PCu(A)C is a copper chaperone from Alphaproteobacteria. The site considered here is a patch of its strands and neighboring loops, met by a helical minibinder of 79 residues.

Target sequence: MSFKSLCAATAATLALTTAAFADSQIMVHDAYARSANPKAGAAFMHIMNHGDEADRLVAVKSDVSARTELHTHKEDANGVMKMMEVKEGFEIPAGGMHMLKRGGDHVMFMGLNAPFEDGATVPVTLVFEKAGEVVIDVAVDQKRKPKHGGAHGGHDHSGHDHSNHGDH

Starting binder: MTREELIAFLKKLRALIATKTDEEVYDIVTEETRAFLAKYPDSIDDPIALEVFLFISLGGLTRRQLRRLLDAAIREAEA

A model of the two together, with the target as the first chain:
């Protein structure tokens, strides 16, 4: 599998050279992005670790925004939900998974260069402590509704990946 | 957008969600927020409004959590 020619066709030239090989047991499923305003957006996904050692998502990069950060929701002392950056990142247990989901841990895009349009593709580089950089193409899905509990797999068409497969 | 217009909008959202289920709240608040942003595009520059719009954009809060967010935003806007 590869993110070959399509990734290389855009502004991701330098990132592609480092991501030419992320030989890892990390798999990303069901990724989508959205925003309700022209300045900020978020991405959600399921991150599976098929390896026998835990890994940690420690950073995220994208050219679509001035800042791209790992965030979560936290309840303050008055019971009010606040968003905050998680600088230590998120652990992905050995043989397990970690979900970035609405209402929880997520990727935040701040200072978008352009509004997210439904059906567009957002390239995102996930940086793991052990697996290194993993580049994914995240589809904007403004109509996706939040779900409690179970992730509905199945609509991760990172734009140009048609079968597979490929990218586990 | 004036501060009074923001306060009125936040109070409208709070009233609209009062009779809704957790599944229903996001359709109504999303629709209302899009209409508000169309009328007042600069409202996203207000930090109180921006935080509310971000939570509505992301989703995932229960109706009770969203009500608490709105209550806090209204209090801050009125202060």
């Amino acid at each position: 599998m590869s993110f070959k020619s399509l990734c290389a066709a855009t502004a991701a030239t330098l990132a592609l050279t480092t991501a030419a090989f992320a030989d890892s047991q990390i798999m990303v499923h069901d990724a989508y992005a959205r925003s309700a305003n022209p300045k900020a957006g978020a991405a959600f996904m399921h991150i599976m670790n098929h390896g026998d050692e835990a890994d940690r998502l420690v950073a995220v990069k994208s050219d679509v925004s001035a800042r791209t950060e790992l965030h979560t929701h936290k309840e303050d002392a008055n019971g009010v939900m606040k968003m905050m950056e998680v600088k230590e990142g998120f652990e992905i247990p050995a043989g397990g998974m970690h979900m970035l989901k609405r209402g929880g841990d997520h990727v935040m895009f701040m200072g978008l260069n352009a509004p997210f349009e439904d059906g567009a593709t957002v390239p995102v580089t996930l940086v793991f402590e052990k697996a290194g950089e993993v580049v994914i193409d995240v589809a904007v899905d403004q109509k996706r509704k939040p779900k409690h509990g179970g992730a509905h797999g199945g609509h991760d068409h990172s734009g140009h990946d048609h079968s597979n497969h490929g990218d586990h | 957008m004036t501060r009074e217009e923001l306060i009125a909008f936040l109070k409208k959202l709070r009233a609209l969600i009062a009779t809704k289920t957790d599944e229903e709240v996001y359709d109504i608040v999303t629709e209302e927020t899009r209409a508000f942003l169309a009328k007042y595009p600069d409202s996203i520059d207000d930090p109180i409004a921006l935080e509310v719009f971000l939570f509505i954009s992301l989703g995932g809060l229960t109706r009770r959590q969203l009500r608490r967010l709105l209550d806090a935003a209204i209090r801050e806007a009125e202060a």

All structures and effects below come from computational prediction, with nothing measured at the bench.

## Candidate 1: R68H

What does histidine do in helix 5?

Prediction: R68H leaves binding about the same. The salt bridge to target E75 passes to binder R64, which may compensate, while H68 hydrogen-bonds to the backbone of target G79.

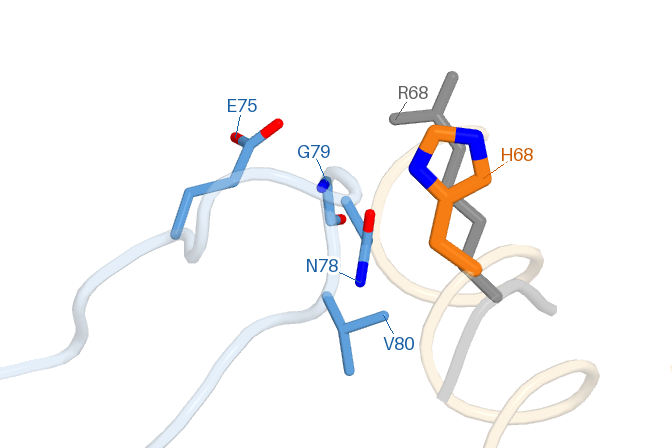
R68H, with the old side chain gray, the new one orange, and target E75 and G79 blue. Only one of the repeated predictions is pictured each time, with dashes for its possible hydrogen bonds; the text goes by what most predictions agree on, which may be fewer bonds.

## Candidate 2: E51D

Does a shorter acid in helix 4 matter?

Prediction: E51D has essentially no effect. The salt bridge to target K82 disappears, suggesting that it contributes little.

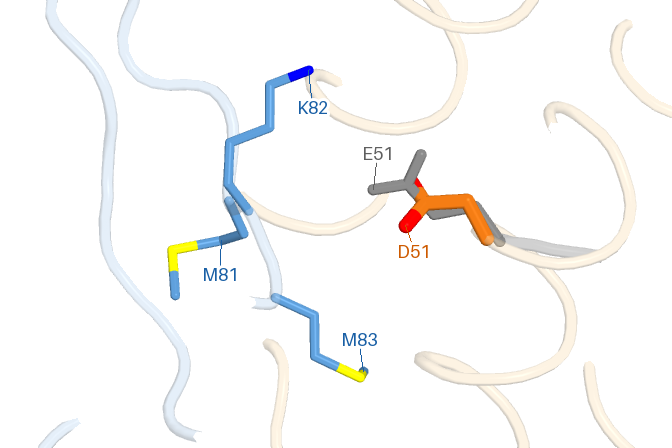
E51D beside target M81, K82 and M83.

## Candidate 3: G60R

What if a loop glycine becomes arginine?

Prediction: G60R is predicted to improve binding. Glycine only grazes the target, whereas arginine rests against target P146, plausibly adding useful contact surface. The substitution is carried forward.

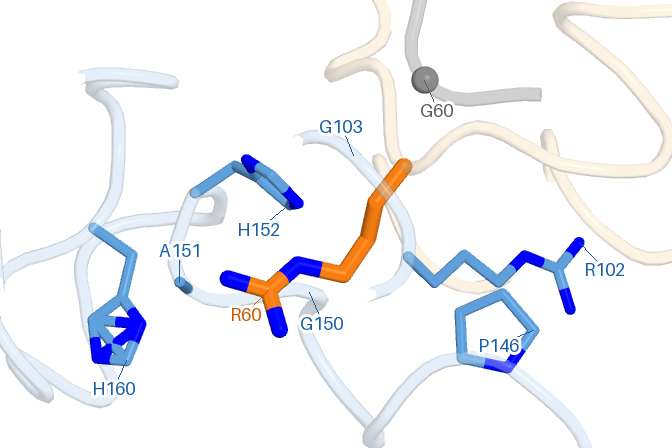
G60R near target R102, G103 and P146.

## Candidate 4: I44P

How does proline fare in helix 3?

Prediction: The effect of I44P is negative. Isoleucine lies against target N37 and K39, but proline hardly reaches K39 and may distort the helix. Binder D27 also loses its salt bridge to target K145.

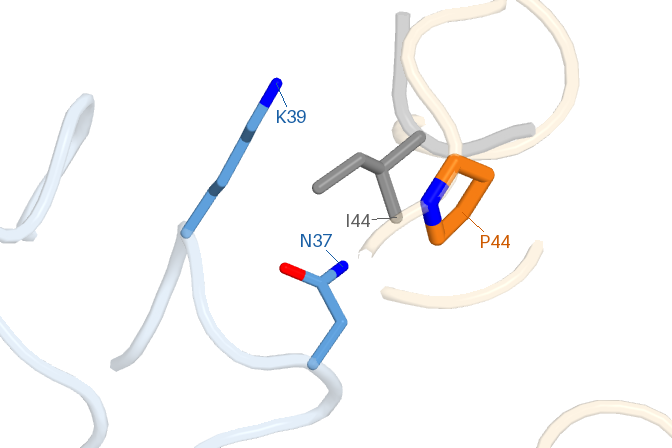
I44P beside target N37 and K39.

## Candidate 5: I44E and R60E

What about glutamate at both positions?

Prediction: Together, I44E and R60E are predicted to impair binding. Position 44 loses target N37, position 60 trades target P146 for R102, and the binder shifts. Neither substitution can be blamed alone.

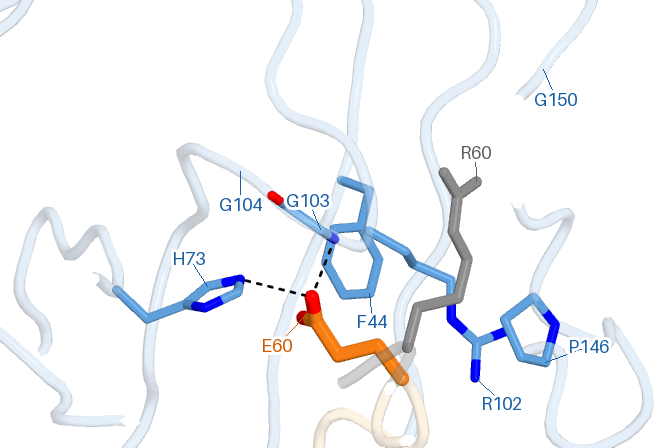
R60E near target R102 and P146.

## Candidate 6: S57M

How does methionine compare with serine in helix 4?

Prediction: S57M has a positive effect and joins the best design so far. Methionine gives up a hydrogen bond to the backbone of target A36 but still nestles against that alanine, which may suit a nonpolar neighbor. Binder L58 also gains contacts with target S35 and R102.

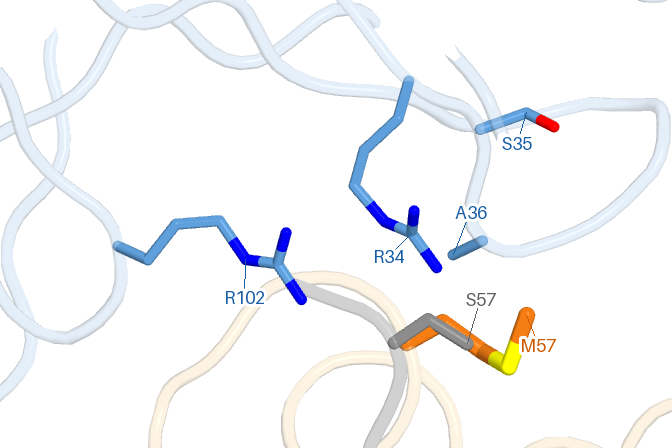
S57M among target R34, S35, A36 and R102.

## Candidate 7: G59E

What happens when the glycine after helix 4 becomes glutamate?

Prediction: G59E is predicted to impair binding severely. Glutamate hydrogen-bonds to target H73 and G103, but glycine's backbone hydrogen bond to target R102 is gone. The turn may need a backbone shape that only glycine adopts easily.

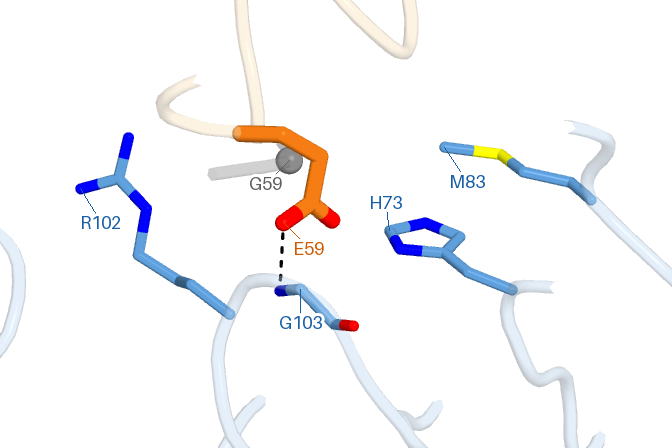
G59E beside target H73, R102 and G103.

## Candidate 8: E51V

Does removing the charge at position 51 matter?

Prediction: E51V makes little difference. Glutamate only skims target M81 to M83 in this design, and valine finds no lasting contact, so there seems little to lose.

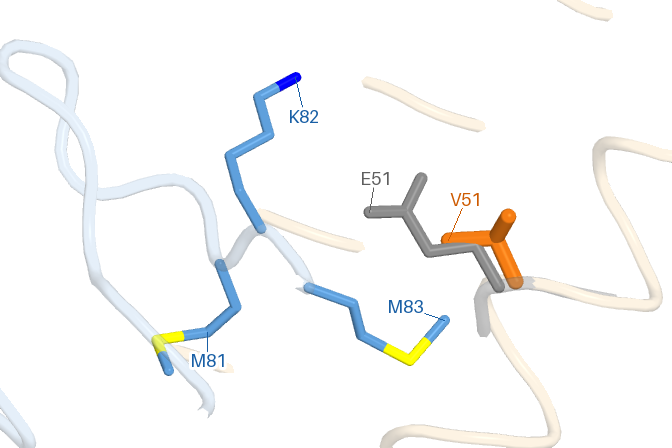
E51V near target M81, K82 and M83.

## Candidate 9: L37Q

What does a polar replacement do in helix 2?

Prediction: L37Q is predicted to improve binding and is kept. Leucine simply leans on target N37. Glutamine hydrogen-bonds to both that residue and the backbone of target A36, so its amide appears a better match for these polar groups.

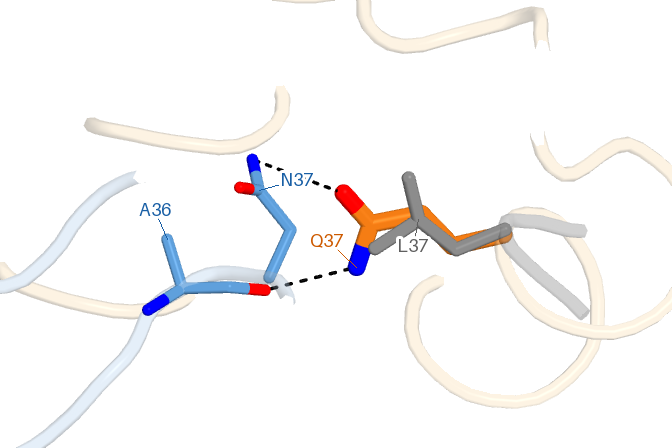
L37Q beside target A36 and N37.

## Candidate 10: R68Y

How does tyrosine fare at position 68?

Prediction: The effect of R68Y is neutral. Tyrosine keeps arginine's contact with target G79, and binder R64 again takes over the salt bridge to target E75.

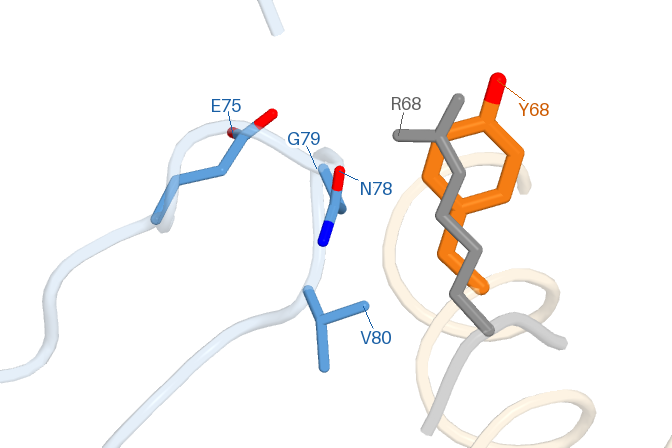
R68Y near target E75 and G79.

## Candidate 11: R68W

And tryptophan at the same position?

Prediction: For R68W, the effect is negative. The ring settles against target N78, leaving target G79 and E75. No replacement salt bridge appears, which may explain the difference from histidine and tyrosine.

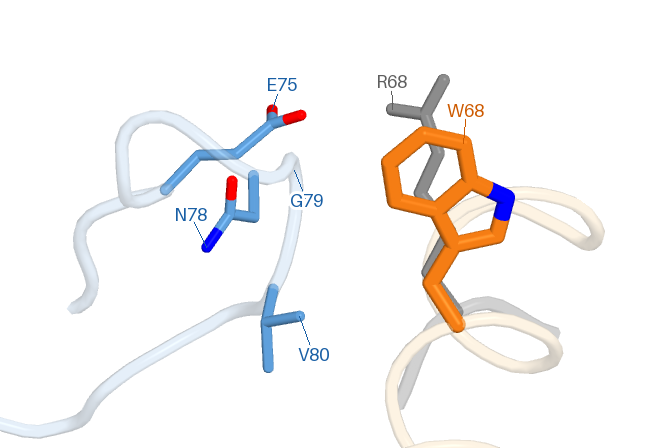
R68W near target E75, N78 and G79.

## Candidate 12: R60D and I74L

What comes of pairing a loop charge reversal with a helix 5 swap?

Prediction: R60D with I74L leaves binding roughly unchanged. Aspartate loses a hydrogen bond to the backbone of target K147 but still touches target R102 and P146, hinting that contact matters more than charge here. Neither residue at position 74 steadily engages the target.

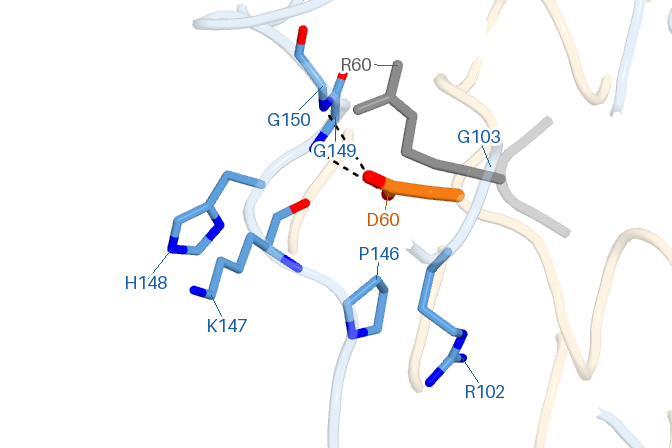
R60D beside target R102, P146 and K147.

## Candidate 13: L58H and G59S

What if the end of helix 4 and the next residue become polar?

Prediction: L58H with G59S has a strongly negative effect. Histidine loses leucine's contacts with target S35 and M108, despite adding a hydrogen bond to target A36. Serine loses the backbone bond to target R102. Poorer hydrophobic packing, a strained turn or both could be responsible.

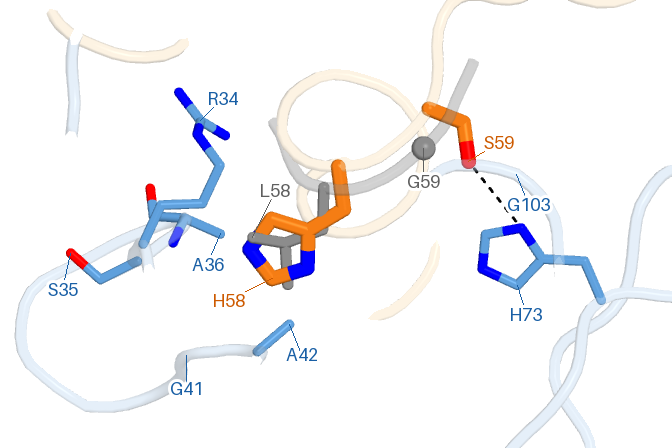
L58H and G59S among target S35, A36, A42, H73 and G103.

## Candidate 14: L61H

How does histidine fare farther along the loop?

Prediction: Binding holds steady with L61H. Leucine's contact with target M81 vanishes and appears dispensable, although a new hydrogen bond from binder E51 to the backbone of target M83 may offset the loss.

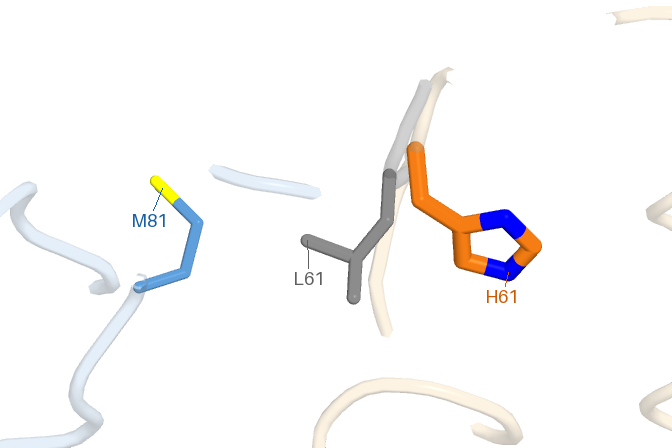
L61H beside target M81.

## Candidate 15: L61P and R68Y

What does a loop proline do alongside tyrosine at 68?

Prediction: L61P with R68Y is predicted to improve binding, and both are retained. Proline leaves target M81 and just brushes target H148. Tyrosine stays against target G79 while binder R64 takes over target E75. Since R68Y alone is neutral, proline probably matters, by itself or through the pairing. The contacts do not explain the gain, though proline might stiffen the loop.

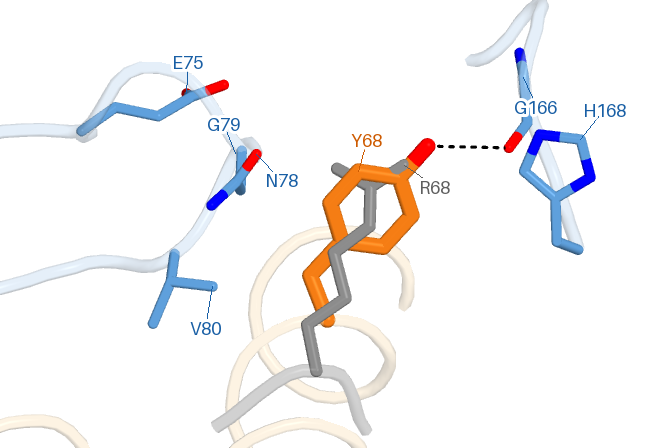
R68Y near target E75, G79 and V80.

## Candidate 16: P61D and Y68H

What about aspartate and histidine at those positions?

Prediction: The combined effect of P61D and Y68H is negative. Like proline, aspartate scarcely meets the target, while histidine has less contact with target G79 than tyrosine does. A looser loop or reduced packing could contribute.

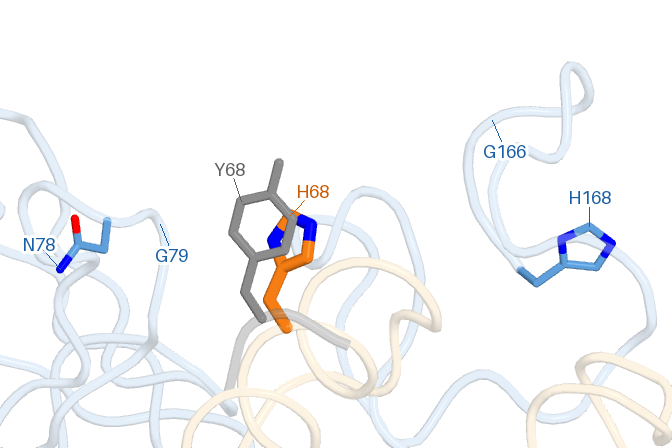
Y68H near target N78 and G79.

## What this target wants

The best design overall is candidate 15, which carries L37Q, S57M, G60R, L61P and R68Y and is predicted to bind far better than the start.

Final binder: MTREELIAFLKKLRALIATKTDEEVYDIVTEETRAFQAKYPDSIDDPIALEVFLFIMLGRPTRRQLRYLLDAAIREAEA

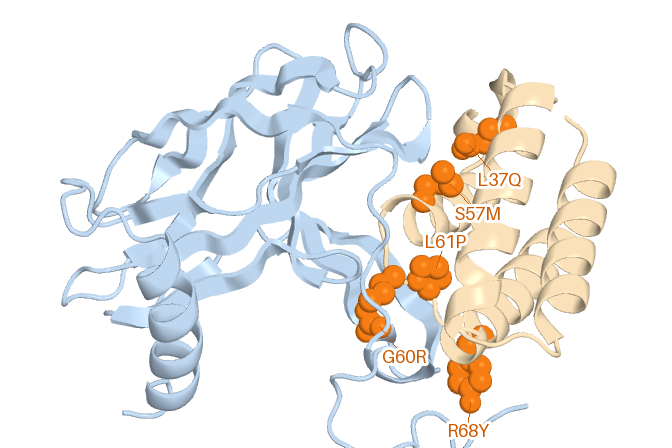
The final complex, with the target pale blue, the binder pale orange and side chains that differ from the start as orange spheres.

The predictions favor an interface built around the binder's helix 4 and the following loop. Nonpolar L54, F55, M57 and L58 cover the target's strands around A36, M81, M83 and M108, while binder G59 offers its backbone to target R102. They also favor a side chain at 60 that reaches target P146, and proline at 61 when paired with tyrosine at 68.

Around this center, the preferred residues are a hydrogen-bonding glutamine at 37, isoleucine at 44 against target N37 and K39, and an arginine at either 64 or 68 to pair with target E75. Binder position 51 tolerates both replacements tried.

The predictions argue most strongly against glutamate at 59 and the L58H and G59S pair. They also disfavor proline at 44, tryptophan at 68, I44E with R60E, and P61D with Y68H.